# An antibody Fv against a loop and helix of a BolA-like protein

The surface this antibody covers is an acidic loop and the adjoining helix, where charged side chains surround an exposed leucine. It belongs to a BolA-like protein from Dothideomycetes.

Target sequence: MVPRVQRCYATEEQTPVEPPDYLDERELKVFETIKRELHPLKLDVQDISGGCGSMYAIDVVSERFKGLPVIKQHRLVNKILGDQMKDWHGVQLKTKAP

Starting design: VH: QVQLQQSGAELVKPGASVKLSCKASGYTFKKIIMYWVKQRPGQGLEWIGEIYTEDDSTNFNEKFKSKATLTVDKSSSTAYMQLSSLTSEDSAVYYCTRGVLMKYWGQGTLVTVSA VL: DIQMTQSPASLSVSVGETVTITCRASENIDYSLAWYQQKQGKSPQLLVYAASDLVDGVPSRFSGSGSGTQYSLKINSLQSEDFGSYYCQHYSGTSRTFGGGTKLEIK

Structure prediction before any mutation:
Amino acid sequence: MVPRVQRCYATEEQTPVEPPDYLDERELKVFETIKRELHPLKLDVQDISGGCGSMYAIDVVSERFKGLPVIKQHRLVNKILGDQMKDWHGVQLKTKAP
Amino acid sequence: QVQLQQSGAELVKPGASVKLSCKASGYTFKKIIMYWVKQRPGQGLEWIGEIYTEDDSTNFNEKFKSKATLTVDKSSSTAYMQLSSLTSEDSAVYYCTRGVLMKYWGQGTLVTVSA
Amino acid sequence: DIQMTQSPASLSVSVGETVTITCRASENIDYSLAWYQQKQGKSPQLLVYAASDLVDGVPSRFSGSGSGTQYSLKINSLQSEDFGSYYCQHYSGTSRTFGGGTKLEIK
């Protein structure tokens, strides 16, 4: 048998994003809501209010953004988050189509 | 790789207390929630409570609020649960687990309360 | 506190069959539901979170579904390694409750 170092190129298909285990309960809820609705290729959610749960940074890449200008991409995210944002003081959105 | 190593089995008398430990391997014992879960022989899983390693804040299942005390030692990356006033109802396997989704579990510690 | 009602309590089935386990919450948990597998003498293992998201490495024969108060775990084409106990758990808000469990046994 010829030994060879093999990379599994067939697995370059996008693995579904998983939440990191360090997300708090509020960050996790935001992460899961966006994941369910946008099926993102990349997703990062971070409370940037020092743990107060009132300001978030969200970085998301999704096929659902194709053909949309950035303002409509942001409107879609805002619609998806809905009532969760009611008590937020702000959100920093970074949205991108693949 | 996250690994949780729990302390060994305990055989204790009714009325005593026991302190169980759960040592995390790796650097990241900060800003994480540690959970404790009870399982009596042949029974299901029961959430006891949680402790946040950043500020030591706790939250308990009301059933266990007077039974269990949770602490952490950040310098040794170890979580502790003390069970007090032991009865036969406290005989169980106790697990520690890490993260809101409970993805990483310790191997469990058997506590047997016997006269 | 949110109660979780899991059914059935046990099932006796053969390899290759399809199994569905259900879990009902006493109030809306809005997809905050996980499924765990526990084999005899071992720690529980997370299979599904957010009602339908599989953990990496979990076989695709497992699937979760549901919303609101009603959730299910389905195992298609059961394998010999799938026997054991299954638990649902909600993580809505600051509390968590496990379902009573389902013991899956070889027929």

Every structure and binding outcome here is a computational prediction, with no assay behind it. Binder residues carry the label VH or VL and are numbered sequentially along each chain, not by an antibody scheme. Each variant is made from the best design so far and compared with it.

## The VL loops and the target helix

Problem: VL Thr94, in CDR-L3, has no lasting contact with the target. What happens with leucine in place of Thr94?

Solution: The calculation strongly disfavors it and finds no reliable binding pose. The starting contacts do not explain why, though a larger, nonpolar side chain may sit poorly near target Glu25.

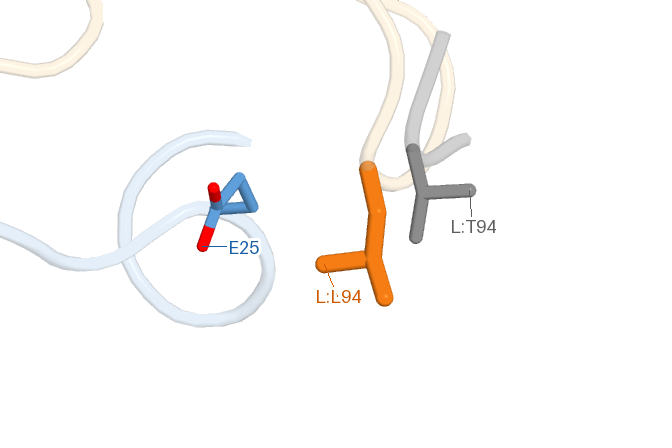
Leucine in place of VL Thr94 near target Glu25, with the old side chain gray, the new one orange and the target blue. Only one of the repeated predictions is pictured each time, with dashes for its possible hydrogen bonds; the text follows the consensus of the predictions, so the two can differ.

Problem: VL Tyr91 lies against target Leu28 and Glu32 and hydrogen-bonds to Glu32. How does tryptophan in place of Tyr91 fare?

Solution: It is predicted to be very harmful, and the complex can no longer be modelled with confidence. The larger ring lacks tyrosine's hydroxyl and probably cannot reproduce its fit against the helix.

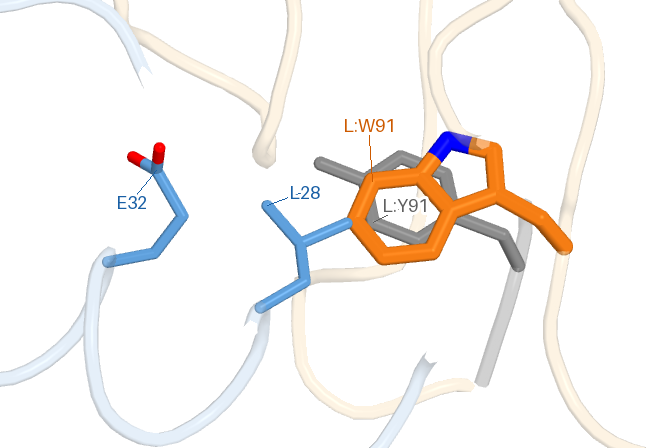
Tryptophan in place of VL Tyr91, with target Leu28 and Glu32.

Problem: VL Asp30, in CDR-L1, meets target Lys29 through a salt bridge and a backbone hydrogen bond. What comes of glutamine in place of Asp30?

Solution: This variant is disfavored by the calculation. Glutamine hydrogen-bonds to Lys29, but a neutral amide cannot form the salt bridge, which is the likely cost.

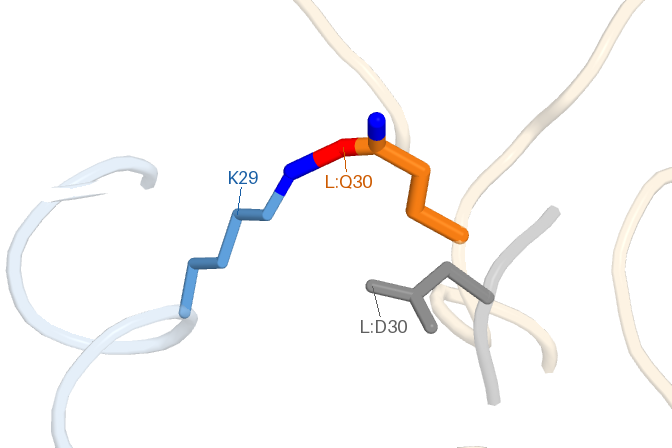
Glutamine in place of VL Asp30, with target Lys29.

Problem: VL Gly93, in CDR-L3, only grazes target Glu25. What does methionine in place of Gly93 do?

Solution: The predicted harm is large, and no dependable pose emerges. The loop may need glycine's small size or its freedom to adopt unusual backbone angles.

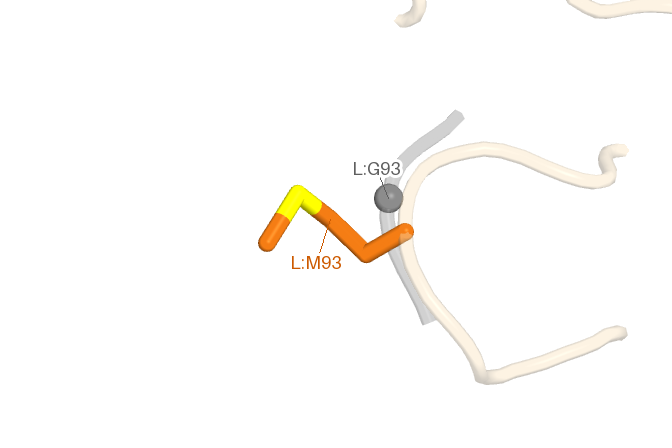
Methionine in place of VL Gly93, with no target residue close enough to draw.

Problem: VL Val55, in CDR-L2, makes glancing contact with Glu18 in the target loop. How does alanine in place of Val55 compare?

Solution: The edit is predicted to be harmless, but it offers no gain and is not kept. Alanine brushes Glu18 too, suggesting that valine's extra bulk contributes little.

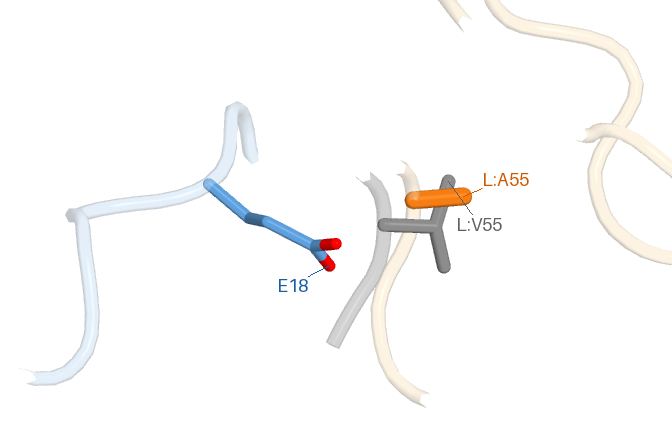
Alanine in place of VL Val55, with target Glu18.

Problem: Return to VL Gly93 and its faint contact with target Glu25. What about valine in place of Gly93?

Solution: The calculation disfavors it, though less severely than methionine. Valine still only skims Glu25, while VL Thr94 gains a hydrogen bond to that residue. Any benefit from that bond seems outweighed by the cost of replacing glycine.

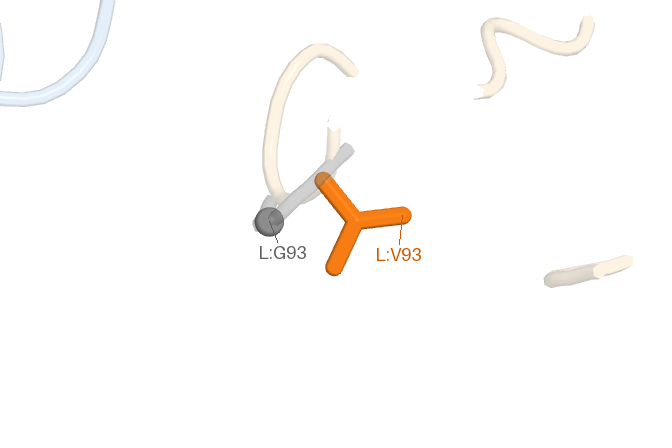
Valine in place of VL Gly93, with no target residue within drawing range.

## The VL framework and CDR-H3

Problem: VL Tyr49, a framework residue, rests on target Pro19 and hydrogen-bonds to target Lys35. What follows from phenylalanine in place of Tyr49?

Solution: The variant is heavily disfavored by the calculation, and its placement on the target becomes uncertain. Only a hydroxyl is removed, which points to the bond with Lys35 as important. Tyrosine can reach the target's loop and helix at once.

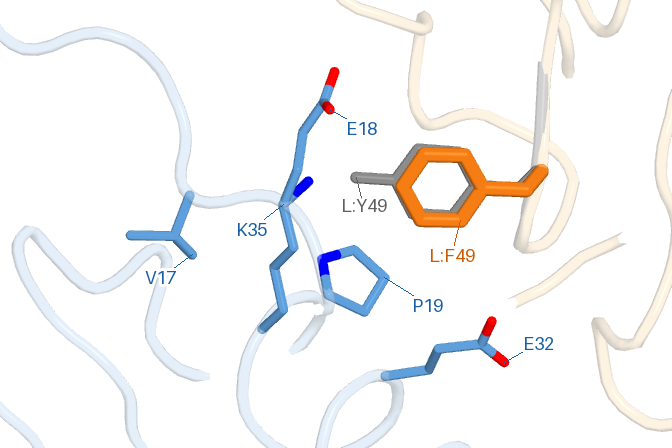
Phenylalanine in place of VL Tyr49, laid onto the earlier design's pose, with target Val17, Glu18, Pro19, Glu32 and Lys35.

Problem: VH Val100, in CDR-H3, sits against target Glu25 and Leu28. How does the interface respond to tyrosine in place of Val100?

Solution: This edit is predicted to be severely harmful, leaving no trustworthy pose. A space that suits compact valine is probably too tight for an aromatic ring.

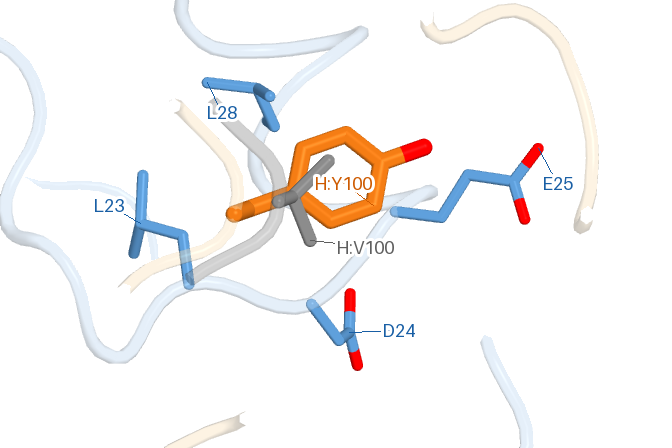
Tyrosine in place of VH Val100, with target Leu23, Asp24, Glu25 and Leu28.

## Around the rim of the interface

Problem: VH Ser57, in CDR-H2, does not consistently touch the target. What is the effect of alanine in place of Ser57?

Solution: It is predicted to be harmful. Alanine makes no stable contact either, so the contacts leave this result unexplained.

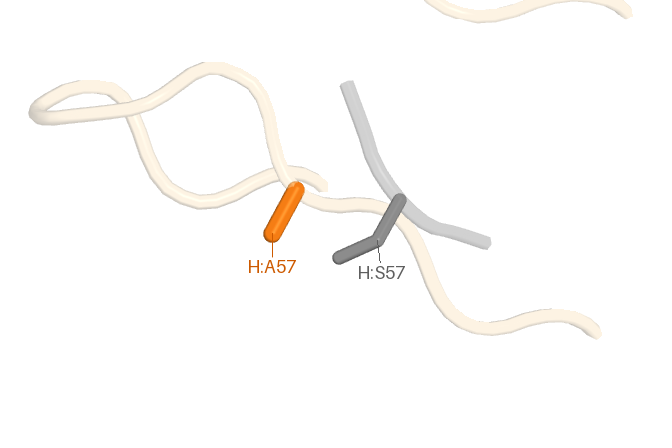
Alanine in place of VH Ser57, with no target residue near enough to show.

Problem: VL Tyr31, in CDR-L1, leans on target Arg36. Where does phenylalanine in place of Tyr31 leave the design?

Solution: The calculation disfavors the change. The ring still lies against Arg36, so no lost contact accounts for it. A wholly nonpolar ring may be a poorer neighbor for the charged arginine.

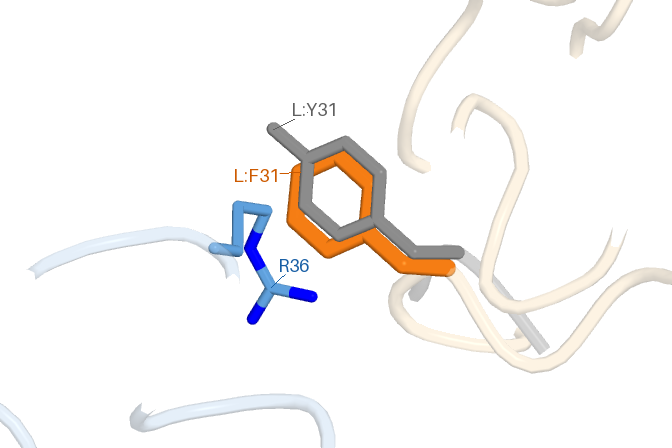
Phenylalanine in place of VL Tyr31, with target Arg36.

Problem: VH Tyr104, in CDR-H3, presses against target Asp21. What would you expect of arginine in place of Tyr104?

Solution: Arginine is strongly disfavored by the calculation, which cannot settle on a pose. Asp21 already pairs with VH Arg98, and VH Lys103 is next in the chain. The edit may therefore crowd positive charges together while removing useful aromatic packing.

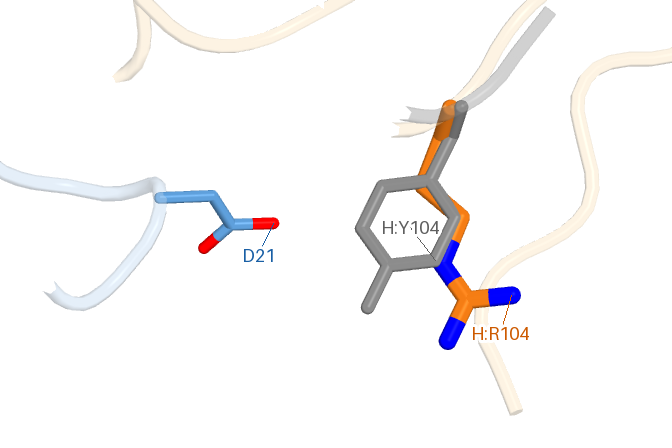
Arginine in place of VH Tyr104, with target Asp21.

Problem: VH Lys31, in CDR-H1, just brushes target Tyr22. How does tyrosine in place of Lys31 turn out?

Solution: It is predicted to be very harmful, and no convincing pose remains. So light a contact hardly explains this, although losing a positive charge near an acidic surface may matter.

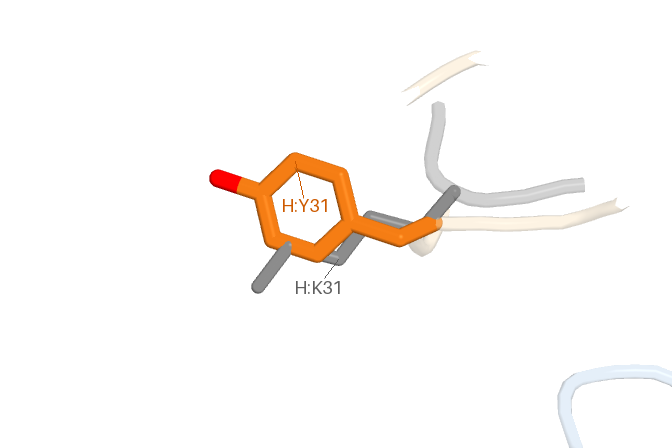
Tyrosine in place of VH Lys31, with no target residue close enough to appear.

Problem: The starting design is still the best design so far, with VL Tyr31 against target Arg36. What happens with histidine in place of Tyr31?

Solution: The calculation favors this variant, which becomes the best design so far. Histidine keeps the contact with Arg36. Taken with the phenylalanine result, this suggests that a ring with polar character suits the site, and histidine's smaller size may also help.

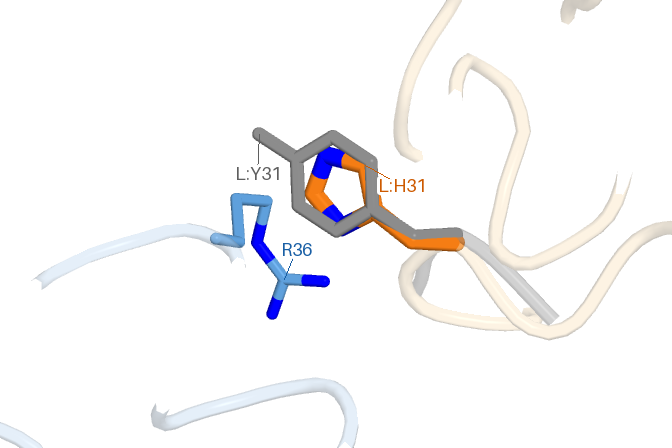
Histidine in place of VL Tyr31, with target Arg36.

## The VH loops and the acidic patch

Problem: In the design carrying VL His31, VH Ile33 of CDR-H1 lies against target Asp24. What does asparagine in place of Ile33 do?

Solution: The edit is predicted to be helpful and is carried forward with VL His31. Asparagine scarcely touches Asp24, and VH Val100 loses its packing against target Glu25. Added contact is thus not the explanation. Perhaps the Asp24 carboxylate stays better hydrated without a hydrophobic group against it.

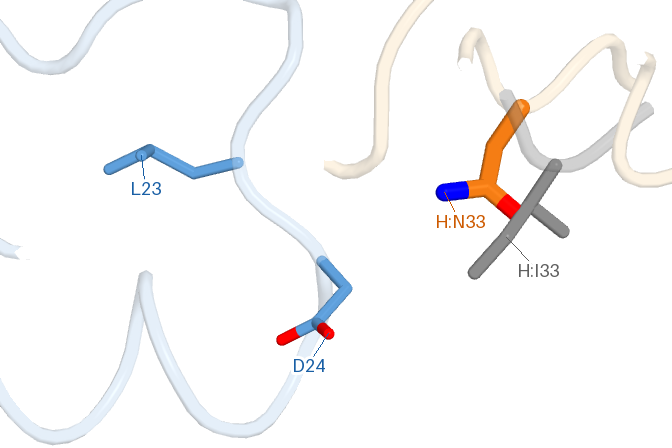
Asparagine in place of VH Ile33, with target Leu23 and Asp24.

Problem: VH Arg98, in CDR-H3, forms a salt bridge with target Asp21. How does lysine in place of Arg98 compare?

Solution: Lysine is disfavored by the calculation, so arginine stays. The salt bridge survives, and packing appears between VH Val100 and target Leu23 and between VH Leu101 and target Pro19. These contacts do not explain the decline, but arginine's flat guanidinium group may meet the carboxylate with better geometry.

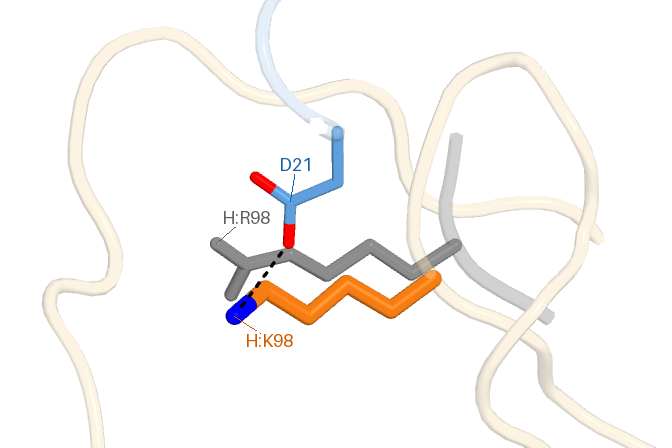
Lysine in place of VH Arg98, with target Asp21.

Problem: VH Asp55, in CDR-H2, has no regular partner on the target. What comes of asparagine in place of Asp55?

Solution: The calculation is indifferent, and the edit is not kept. Asparagine finds no partner either, so this charge probably lies too far from the target to matter much.

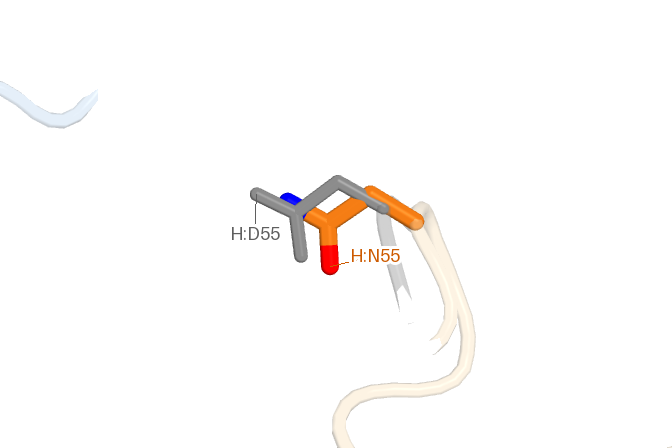
Asparagine in place of VH Asp55, with no target residue near enough to draw.

Problem: VH Tyr52, also in CDR-H2, makes no persistent contact with the target. What is the effect of lysine in place of Tyr52?

Solution: Favored by the calculation, this variant becomes the best design so far. VH Lys52 forms a salt bridge with target Glu25, and VH Lys31 gains one with target Glu27. VL Asp53 stops packing against target Lys35 but keeps its salt bridge there. The new charge pairs probably drive the gain, and the lysine may also offset repulsion between VH Glu50 and target Glu25.

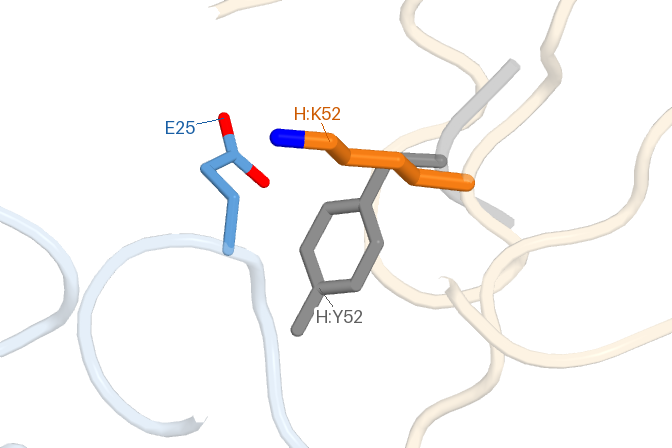
Lysine in place of VH Tyr52, with target Glu25.

## The whole interface

The best design overall has histidine in place of VL Tyr31, asparagine in place of VH Ile33 and lysine in place of VH Tyr52. The calculation strongly favors it over the start and models its interface with confidence.

Final design: VH: QVQLQQSGAELVKPGASVKLSCKASGYTFKKINMYWVKQRPGQGLEWIGEIKTEDDSTNFNEKFKSKATLTVDKSSSTAYMQLSSLTSEDSAVYYCTRGVLMKYWGQGTLVTVSA VL: DIQMTQSPASLSVSVGETVTITCRASENIDHSLAWYQQKQGKSPQLLVYAASDLVDGVPSRFSGSGSGTQYSLKINSLQSEDFGSYYCQHYSGTSRTFGGGTKLEIK

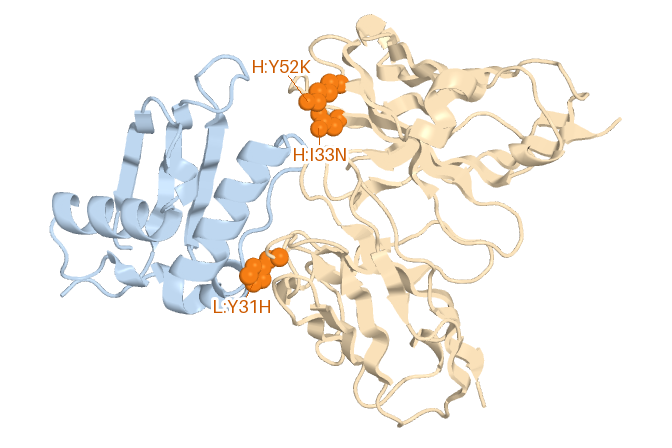
The final complex, with the target pale blue, the binder pale orange and the side chains that differ from the start as orange spheres.

What, then, does this target want from a binder? The predictions favor matching its charges locally. Its acidic residues take positive partners: VH Lys103 for Glu18, VH Arg98 for Asp21, VH Lys52 for Glu25 and VH Lys31 for Glu27. At VH position 98, arginine is preferred to lysine. Target Lys29 and Lys35 take negative partners, VL Asp30 and VL Asp53.

Among these charges, the favored design covers target Leu28 with compact VH Val100, VH Leu101 and VL Tyr91. It keeps hydrogen-bonding tyrosines at VL positions 49 and 91, and the ring of VH Tyr104 against target Asp21. The predictions also prefer a small polar ring at VL position 31, beside target Arg36, and a polar amide at VH position 33, near target Asp24.

They disfavor bulkier replacements for VH Val100 and for VL Tyr91, Gly93 and Thr94, as well as removing the hydroxyl of VL Tyr49 or the charge of VL Asp30. They also counsel care with residues that seem idle, since replacing VH Ser57 or VH Lys31 is predicted to be harmful even when it has little or no contact with the target.